# Editing a nanobody against bacterial phosphoglycolate phosphatase

Target, bacterial phosphoglycolate phosphatase: MQKTWLFLDFDNTLMATEQFGVPTLIERFNELYSHLIKRKLTLVEFKQHFHGQARETLCENMSKYFNIHVDYAVLYDAREWRMMQYLQQLHEGVPMAPNLIETLTKLISHNTILSFVSNNPIQRALTAMRFATNAQGDRLASFFGTRFFEAGDAQKPKPDVYLRAMAQVAADPQKCFAVEDSITGVTAAIQAGITTFGFTGFADEPTQMKTKLLEKGCVEVFNDWKDFQGIYDVYKKA

Starting nanobody, numbered sequentially along the chain: DVQLQESGGGLVQAGGSLRLSCAASGSISDFKLMGWWRQAPGKEREFVARINSRGIILLADSVKGRFTISIDSAENTLALQMNRLKPEDTAVYYCFAVLGAQYWGQGTQVTVSS

Structure prediction before any mutation:
Amino acid sequence: MQKTWLFLDFDNTLMATEQFGVPTLIERFNELYSHLIKRKLTLVEFKQHFHGQARETLCENMSKYFNIHVDYAVLYDAREWRMMQYLQQLHEGVPMAPNLIETLTKLISHNTILSFVSNNPIQRALTAMRFATNAQGDRLASFFGTRFFEAGDAQKPKPDVYLRAMAQVAADPQKCFAVEDSITGVTAAIQAGITTFGFTGFADEPTQMKTKLLEKGCVEVFNDWKDFQGIYDVYKKA
Amino acid sequence: DVQLQESGGGLVQAGGSLRLSCAASGSISDFKLMGWWRQAPGKEREFVARINSRGIILLADSVKGRFTISIDSAENTLALQMNRLKPEDTAVYYCFAVLGAQYWGQGTQVTVSS
Repeated sequence: MQKTWLFLDFDNTLMATEQFGVPTLIERFNELYSHLIKRKLTLVEFKQHFHGQARETLCENMSKYFNIHVDYAVLYDAREWRMMQYLQQLHEGVPMAPNLIETLTKLISHNTILSFVSNNPIQRALTAMRFATNAQGDRLASFFGTRFFEAGDAQKPKPDVYLRAMAQVAADPQKCFAVEDSITGVTAAIQAGITTFGFTGFADEPTQMKTKLLEKGCVEVFNDWKDFQGIYDVYKKA
Repeated sequence: DVQLQESGGGLVQAGGSLRLSCAASGSISDFKLMGWWRQAPGKEREFVARINSRGIILLADSVKGRFTISIDSAENTLALQMNRLKPEDTAVYYCFAVLGAQYWGQGTQVTVSS
């Protein structure tokens, strides 16, 4: 079977983790600033005005919106520790996308090399996998071997993490594919020259997101991993 | 090393029609996605239409009902049939294709006069 490389986003692509990141950020924001603004920032208000922004842009926009100084270093202090504490408090754990393990297992058996590609630290993802509700987190982690890539300073939508991942696994650029759930991630993958699929299985507004991802250049969008093999087979032959 | 070349642009009165073609240096059936974007003076490039390997078409809301995208396998071309043209359709139209990376043509000017 012909070797192919599939580069996978993690958050809201493999596991439903974005629903936990925003609450911990809001909690920290309110610790720091609620007394200055004389109220608490709510999840609803956050979703309306700040959703999907990069860290520095978010701090700038919050500063303008609340007419205060939101300091990046202070807001994001101990971010990973705070996320880890929140994940450990979950009684039911972190959901994995339905049908994911079966689908990825089949892809590997057909000579697909899987790599993990995230804006967030690898340790956050490994923690989420440890607390997977289906107890398949160690299995999921094993699919990537040593092929874990985090963006660091060159965050998506910059293509840098994808380009570095492709180089380090010695991928054939004509045989590279990516799955992303966000405009930011799709932009990064496409800028890296990677054939990109969109995933909407965890999207708040799946129909609206599907259209946006297609317009951005995803060759196809799917919402359940059980459908991915059939889609993937069409595009890997070309 | 994919080369794309647009043709069929020109000047047309509002309400008129144009047909754009995009010729590819390789077999058009090898592309995973093909489509059209456009850029009006002083504006960012915007999505117009696309067709993927499964024949699934997406059109921008602003052109639905007026534009049709198709592949002509015999001519090895991507086509954009543009009907009921409006002055706001005035732009440079770019063909794009995906094989792995995205490839762009040089563009063809479409001008719709009032």

All structures here were modelled, and all effects on binding were predicted from them rather than measured.

## 1. K32I/S53I

Looked at K32I/S53I, and the predicted call was a large loss of binding. In the starting binder, Lys32 of CDR1 lay against target Phe177, Thr195 and Tyr235, while Ser53 of CDR2 grazed Val234 and Tyr235. The variant could not be placed reliably on the target. A branched isoleucine may have lacked lysine's reach, but the effects of the two edits could not be separated.

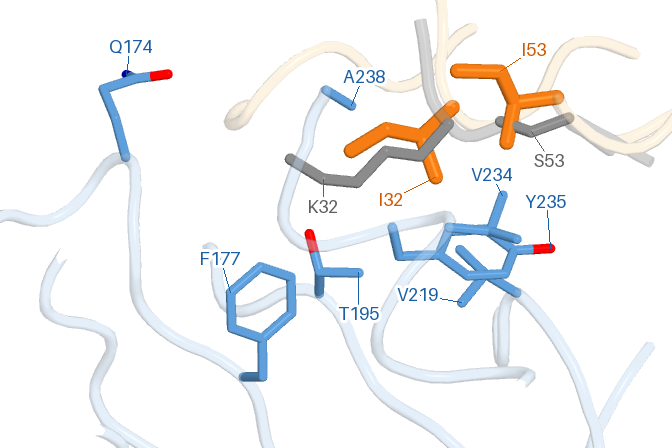
K32I/S53I near target Phe177, Thr195, Val234 and Tyr235, with old side chains gray, new ones orange and target residues blue. Each close-up shows one of several predicted models, with close polar atoms joined by dashes; the text goes by what most predictions agree on, which may be fewer bonds.

## 2. R50I

With R50I, predicted affinity fell far below that of the starting design. The binder's Arg50, in CDR2, had rested on target Leu214 and hydrogen-bonded to the backbone of Leu214, Cys218 and Val219. Isoleucine's side chain cannot donate hydrogen bonds, which probably explained why no convincing complex emerged.

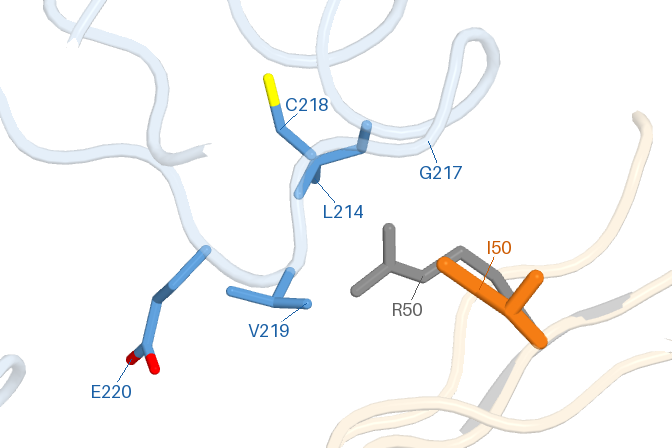
R50I overlaid on the earlier pose, beside target Leu214, Cys218 and Val219.

## 3. R50E/I56M

The R50E/I56M variant performed far worse in the model than the starting design. Its placement was uncertain. Glutamate put a negative charge where the binder's Arg50 had met the target backbone, likely a poor match for carbonyl oxygens. Ile56, also in CDR2, had only brushed target Glu220, and its share of the loss was unknown.

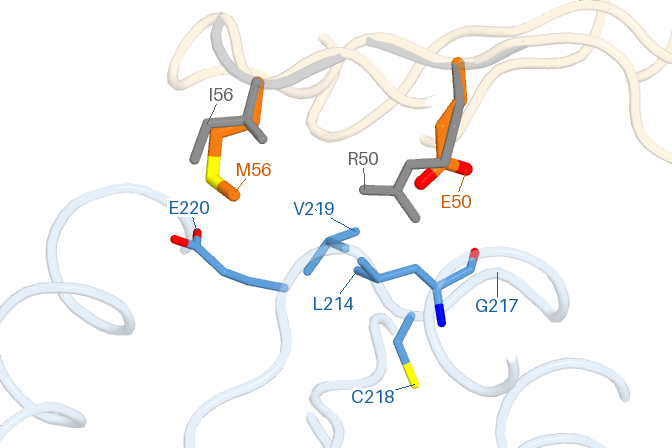
R50E/I56M superimposed on the earlier pose, near target Leu214, Val219 and Glu220.

## 4. R50F/N52V

Predicted binding by the R50F/N52V variant trailed far behind that of the starting design. The binder's Asn52, in CDR2, had hydrogen-bonded to target Tyr235 and the backbone of Val219, which Arg50 also engaged. Phenylalanine and valine removed the polar groups from both positions, a plausible reason that no dependable binding mode was found.

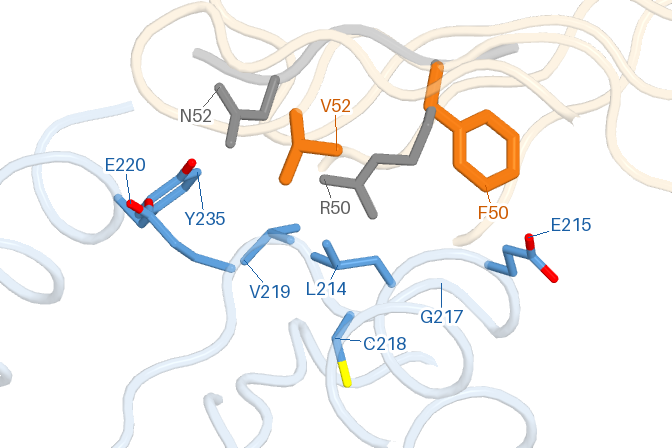
R50F/N52V laid over the earlier pose, with target Leu214, Val219 and Tyr235.

## 5. D30W/R50W

Per the calculation, D30W/R50W appeared to compromise binding severely. The binder's Asp30, in CDR1, had made only glancing contact with target Ala238, whereas Arg50 had been closely engaged. The variant had no well-defined position on the target. A rigid tryptophan probably could not reproduce arginine's backbone bonds, though D30W might also have contributed.

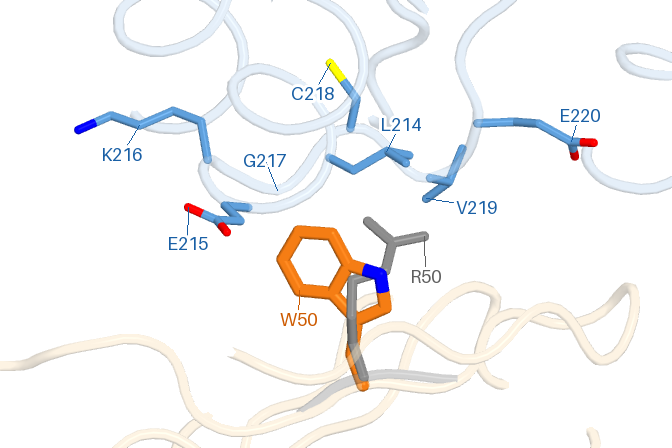
R50W on the earlier pose, alongside the target stretch from Leu214 to Glu220.

## 6. M34V/I57T

In the M34V/I57T variant, the binder's predicted hold on the target was stronger, making this the best design so far. Neither position 34 in CDR1 nor position 57 in CDR2 touched the target consistently, before or after. Elsewhere, binder Arg54 lost its packing against target Glu220. The contacts did not explain the gain, although the smaller side chains may have altered how the loops sat. Both edits were carried forward.

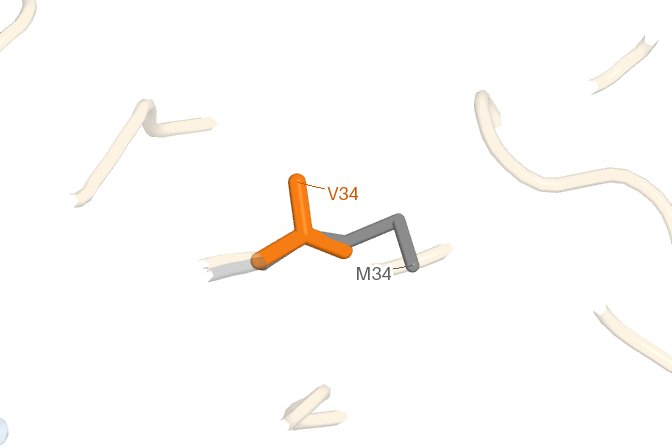
M34V, with no target residue close enough to be drawn.

## 7. N52R

Looked at N52R next, and the prediction was much weaker binding than for the best design so far. In that design, binder Asn52 hydrogen-bonded to target Glu220, Tyr235 and the Val219 backbone. Arginine might have paired with Glu220, yet it yielded no credible complex. It was probably too long for a site that suited a compact amide.

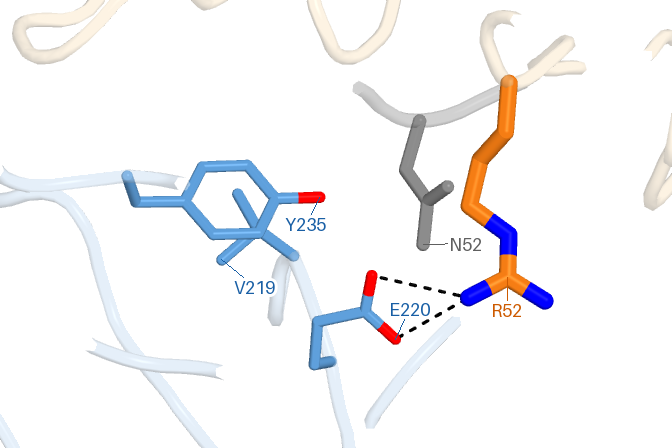
N52R beside target Val219, Glu220 and Tyr235.

## 8. L99D

When the binder carried L99D, its computed affinity dropped steeply. Leu99, in CDR3, had only skimmed target Gln174 and Thr195, yet the variant could not be positioned with confidence. Such light contacts did not account for the loss. Aspartate may have been costly to shield from water, or may have disturbed the loop.

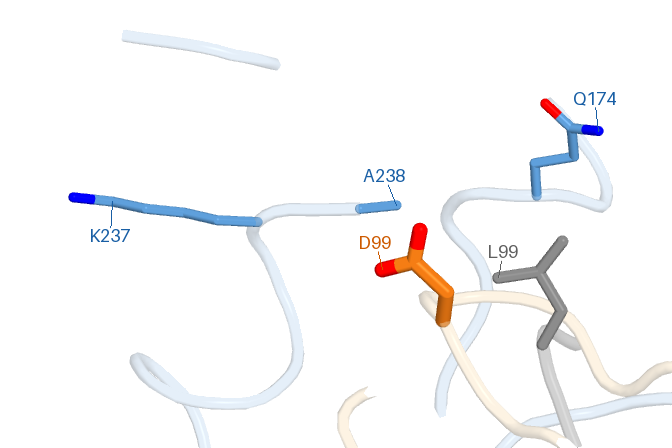
L99D near target Gln174, Lys237 and Ala238.

## 9. S53H/L58I

The S53H/L58I variant was predicted to perform worse than the best design so far. In CDR2, Ser53 had leaned on target Tyr235, whereas His53 met Val234, and Ile58 only grazed the Leu214 that Leu58 had packed against. The whole binder shifted: its Trp37 reached target Lys216 and Gly217, and its Lys32 traded Thr195 for Val234. Binder Arg50 lost both its packing and its backbone bond with Leu214, which the new contacts apparently did not offset.

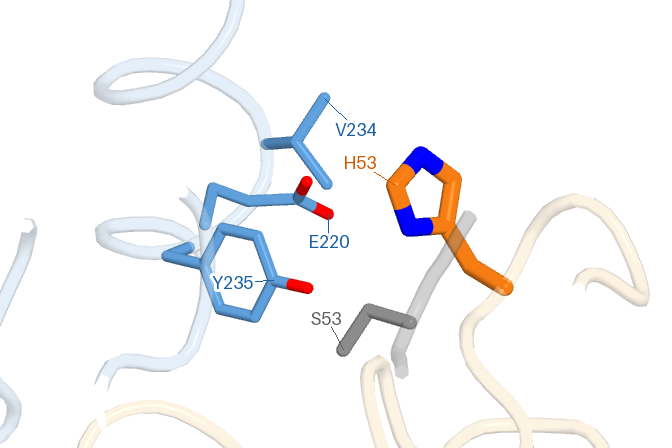
S53H with target Glu220, Val234 and Tyr235.

## 10. R50W

Modelled binding by the R50W variant fell far short of the best design so far. No reliable arrangement replaced the one in which binder Arg50 bonded to the backbone of target Leu214, Cys218 and Val219. Unlike variant 5, this one isolated the tryptophan, suggesting that bulk could not substitute for arginine's hydrogen-bond donors.

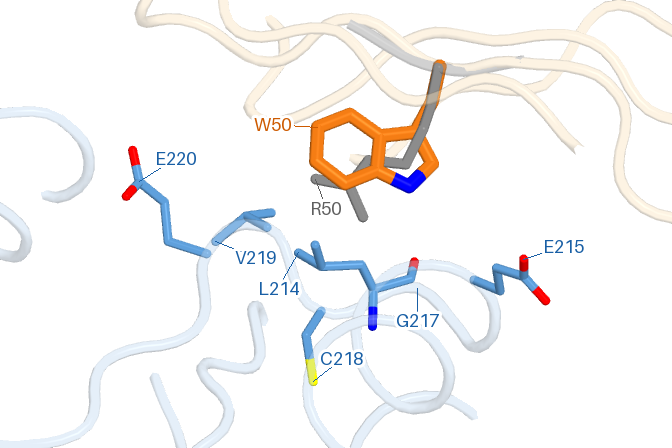
R50W overlaid on the earlier pose, near target Leu214, Cys218 and Val219.

## 11. K32R

Per the model, K32R appeared to boost binding, and it became part of the best design so far. The binder's Lys32 had packed against target Phe177, Thr195, Tyr235 and Ala238, with a hydrogen bond to Thr195. Arg32 kept all of this except the Ala238 packing, and added hydrogen bonds to the backbone of Gln174 and Tyr235. Its broad guanidinium group likely reached carbonyls that lysine could not, while preserving the long chain and positive charge.

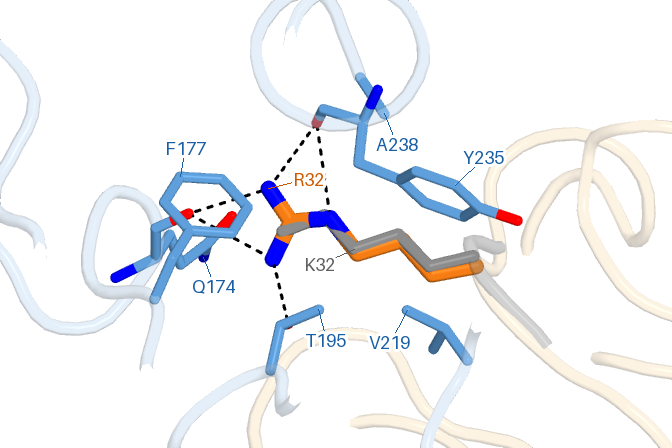
K32R among target Gln174, Phe177, Thr195 and Tyr235.

## 12. R50E/G100Y

In the R50E/G100Y variant, the computed hold on the target was far weaker. No trustworthy complex was obtained. Glutamate again removed the donors of binder Arg50, while tyrosine added a large ring where Gly100 of CDR3 had lightly touched target Gly193, Ile194 and Thr195. Crowding there was possible, but losing Arg50 could have been enough.

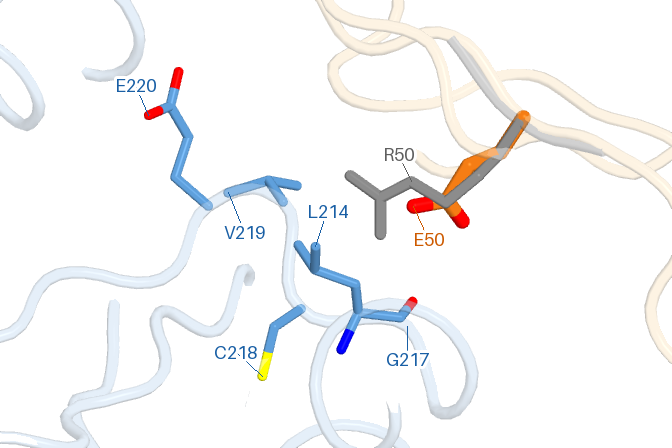
R50E placed on the earlier pose, facing target Leu214, Cys218 and Val219.

## 13. N52M/L58E

Looked at N52M/L58E, for which the predicted call was sharply reduced binding. The binder's orientation was left unresolved. Methionine lacked the amide through which Asn52 had bonded to target Val219 and Tyr235. Leu58 had lain against target Leu214 and Glu215, so glutamate there may have both weakened hydrophobic contact and repelled Glu215. Either edit could have been responsible.

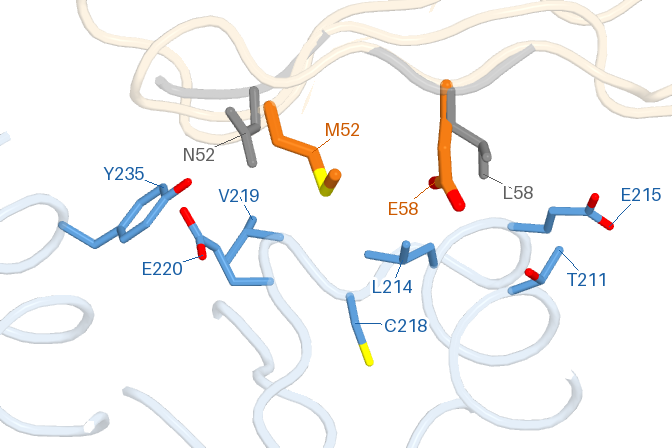
N52M/L58E superimposed on the earlier pose, with target Leu214, Glu215, Val219 and Tyr235.

## 14. S53I/V98Q

With S53I/V98Q, predicted affinity rose, and both edits were kept in the best design so far. Binder Ile53 covered target Val234 as well as the Tyr235 that serine had contacted, a sensible match for these largely nonpolar helix residues. In CDR3, Val98 had made no lasting contact, whereas Gln98 hydrogen-bonded to the backbone of target Gly217. Binder Arg32 also gained a bond to the Ala238 backbone.

Neither edit could be credited alone. Still, the tolerance of Ile53 here pointed to K32I as the likelier problem in variant 1.

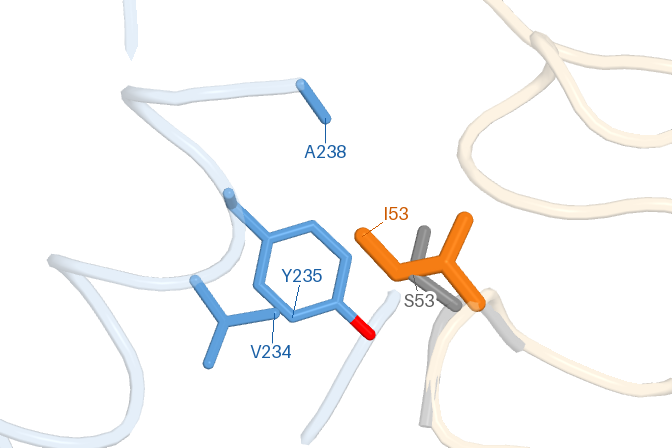
S53I beside target Val234, Tyr235 and Ala238.

## 15. N52E/I56V

The N52E/I56V variant performed far worse in the prediction than the best design so far. It found no clear seat on the target. Binder Asn52 had bonded to target Tyr235 and the Val219 backbone, while Ile56 had scarcely reached Glu220. The longer, negative glutamate near target Glu220 seemed the likelier cause, though it was not tested alone.

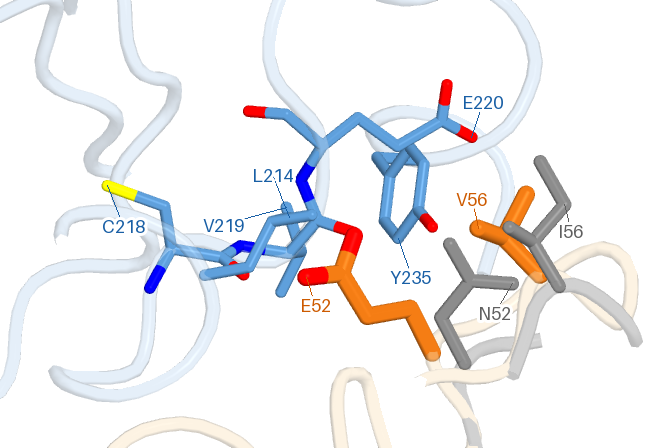
N52E/I56V laid over the earlier pose, near target Val219, Glu220 and Tyr235.

## 16. R50G/R54G

Computed binding by the R50G/R54G variant lagged far behind that of the best design so far. Besides the backbone bonds of binder Arg50, the edits removed the CDR2 side chain of Arg54, which had formed a salt bridge with target Glu220 and rested on Val234. The glycines may also have loosened the loop, and no reliable fit was found.

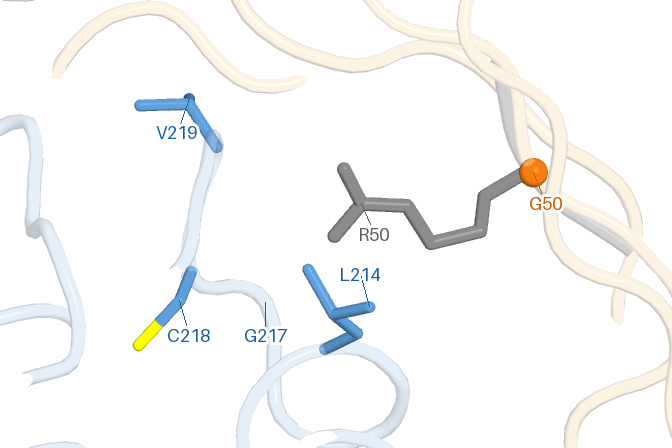
R50G on the earlier pose, with target Leu214, Gly217, Cys218 and Val219.

## 17. R50M/Q98S

Per the prediction, R50M/Q98S appeared to compromise binding, and neither edit was kept. Binder Met50 only brushed target Leu214, Cys218 and Val219, without arginine's hydrogen bonds, and Ser98 lost glutamine's bond to Gly217. The decline was milder than with other Arg50 replacements. Flexible methionine perhaps filled some of arginine's space, although the second edit and differing backgrounds clouded that comparison.

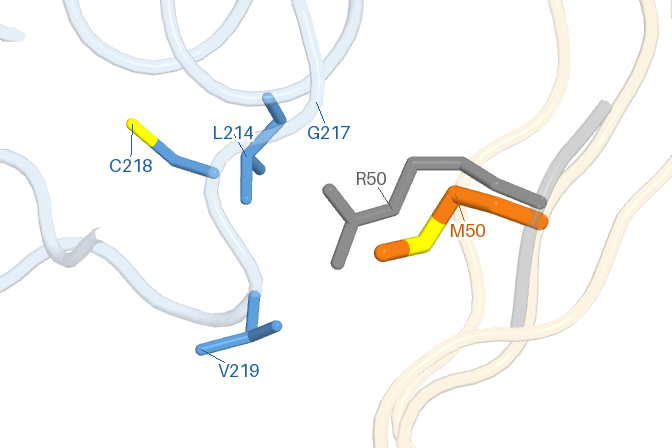
R50M next to target Leu214, Gly217, Cys218 and Val219.

## The final design and what the target wants

Variant 14 was the best overall. It carried K32R/M34V/S53I/I57T/V98Q, had a confidently modelled interface, and was predicted to bind far better than the starting design.

Final sequence: DVQLQESGGGLVQAGGSLRLSCAASGSISDFRLVGWWRQAPGKEREFVARINIRGITLLADSVKGRFTISIDSAENTLALQMNRLKPEDTAVYYCFAQLGAQYWGQGTQVTVSS

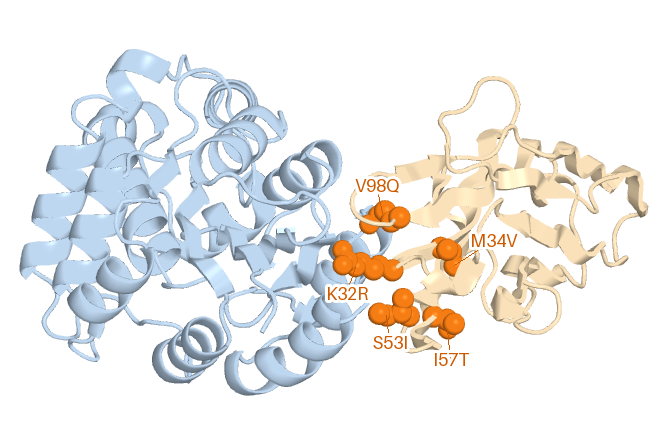
The final complex, with the target pale blue, the binder pale orange and side chains that differ from the start as orange spheres.

The predictions favored hydrogen bonds to the target's exposed backbone, especially from Leu214 to Val219. That meant arginine at binder position 50 and compact asparagine at 52, since every variant replacing either fared worse. Gln98 joined them by reaching target Gly217. At position 32, arginine was preferred to lysine, combining packing on target Phe177, Thr195 and Tyr235 with further backbone bonds. K32R was the only gain traced to a single edit.

Around these anchors, the favored design set nonpolar Ile53 against target Val234 and Tyr235, Leu58 against Leu214 and Glu215, and positive Arg54 opposite Glu220. Support for these choices, as for Gln98 and the noncontacting Val34 and Thr57, came only from paired edits.

The predictions argued against trading the polar anchors for hydrophobic residues and against lengthening the side chain at 52. They also disfavored every variant that introduced an acidic residue, whether at binder position 50, 52, 58 or 99.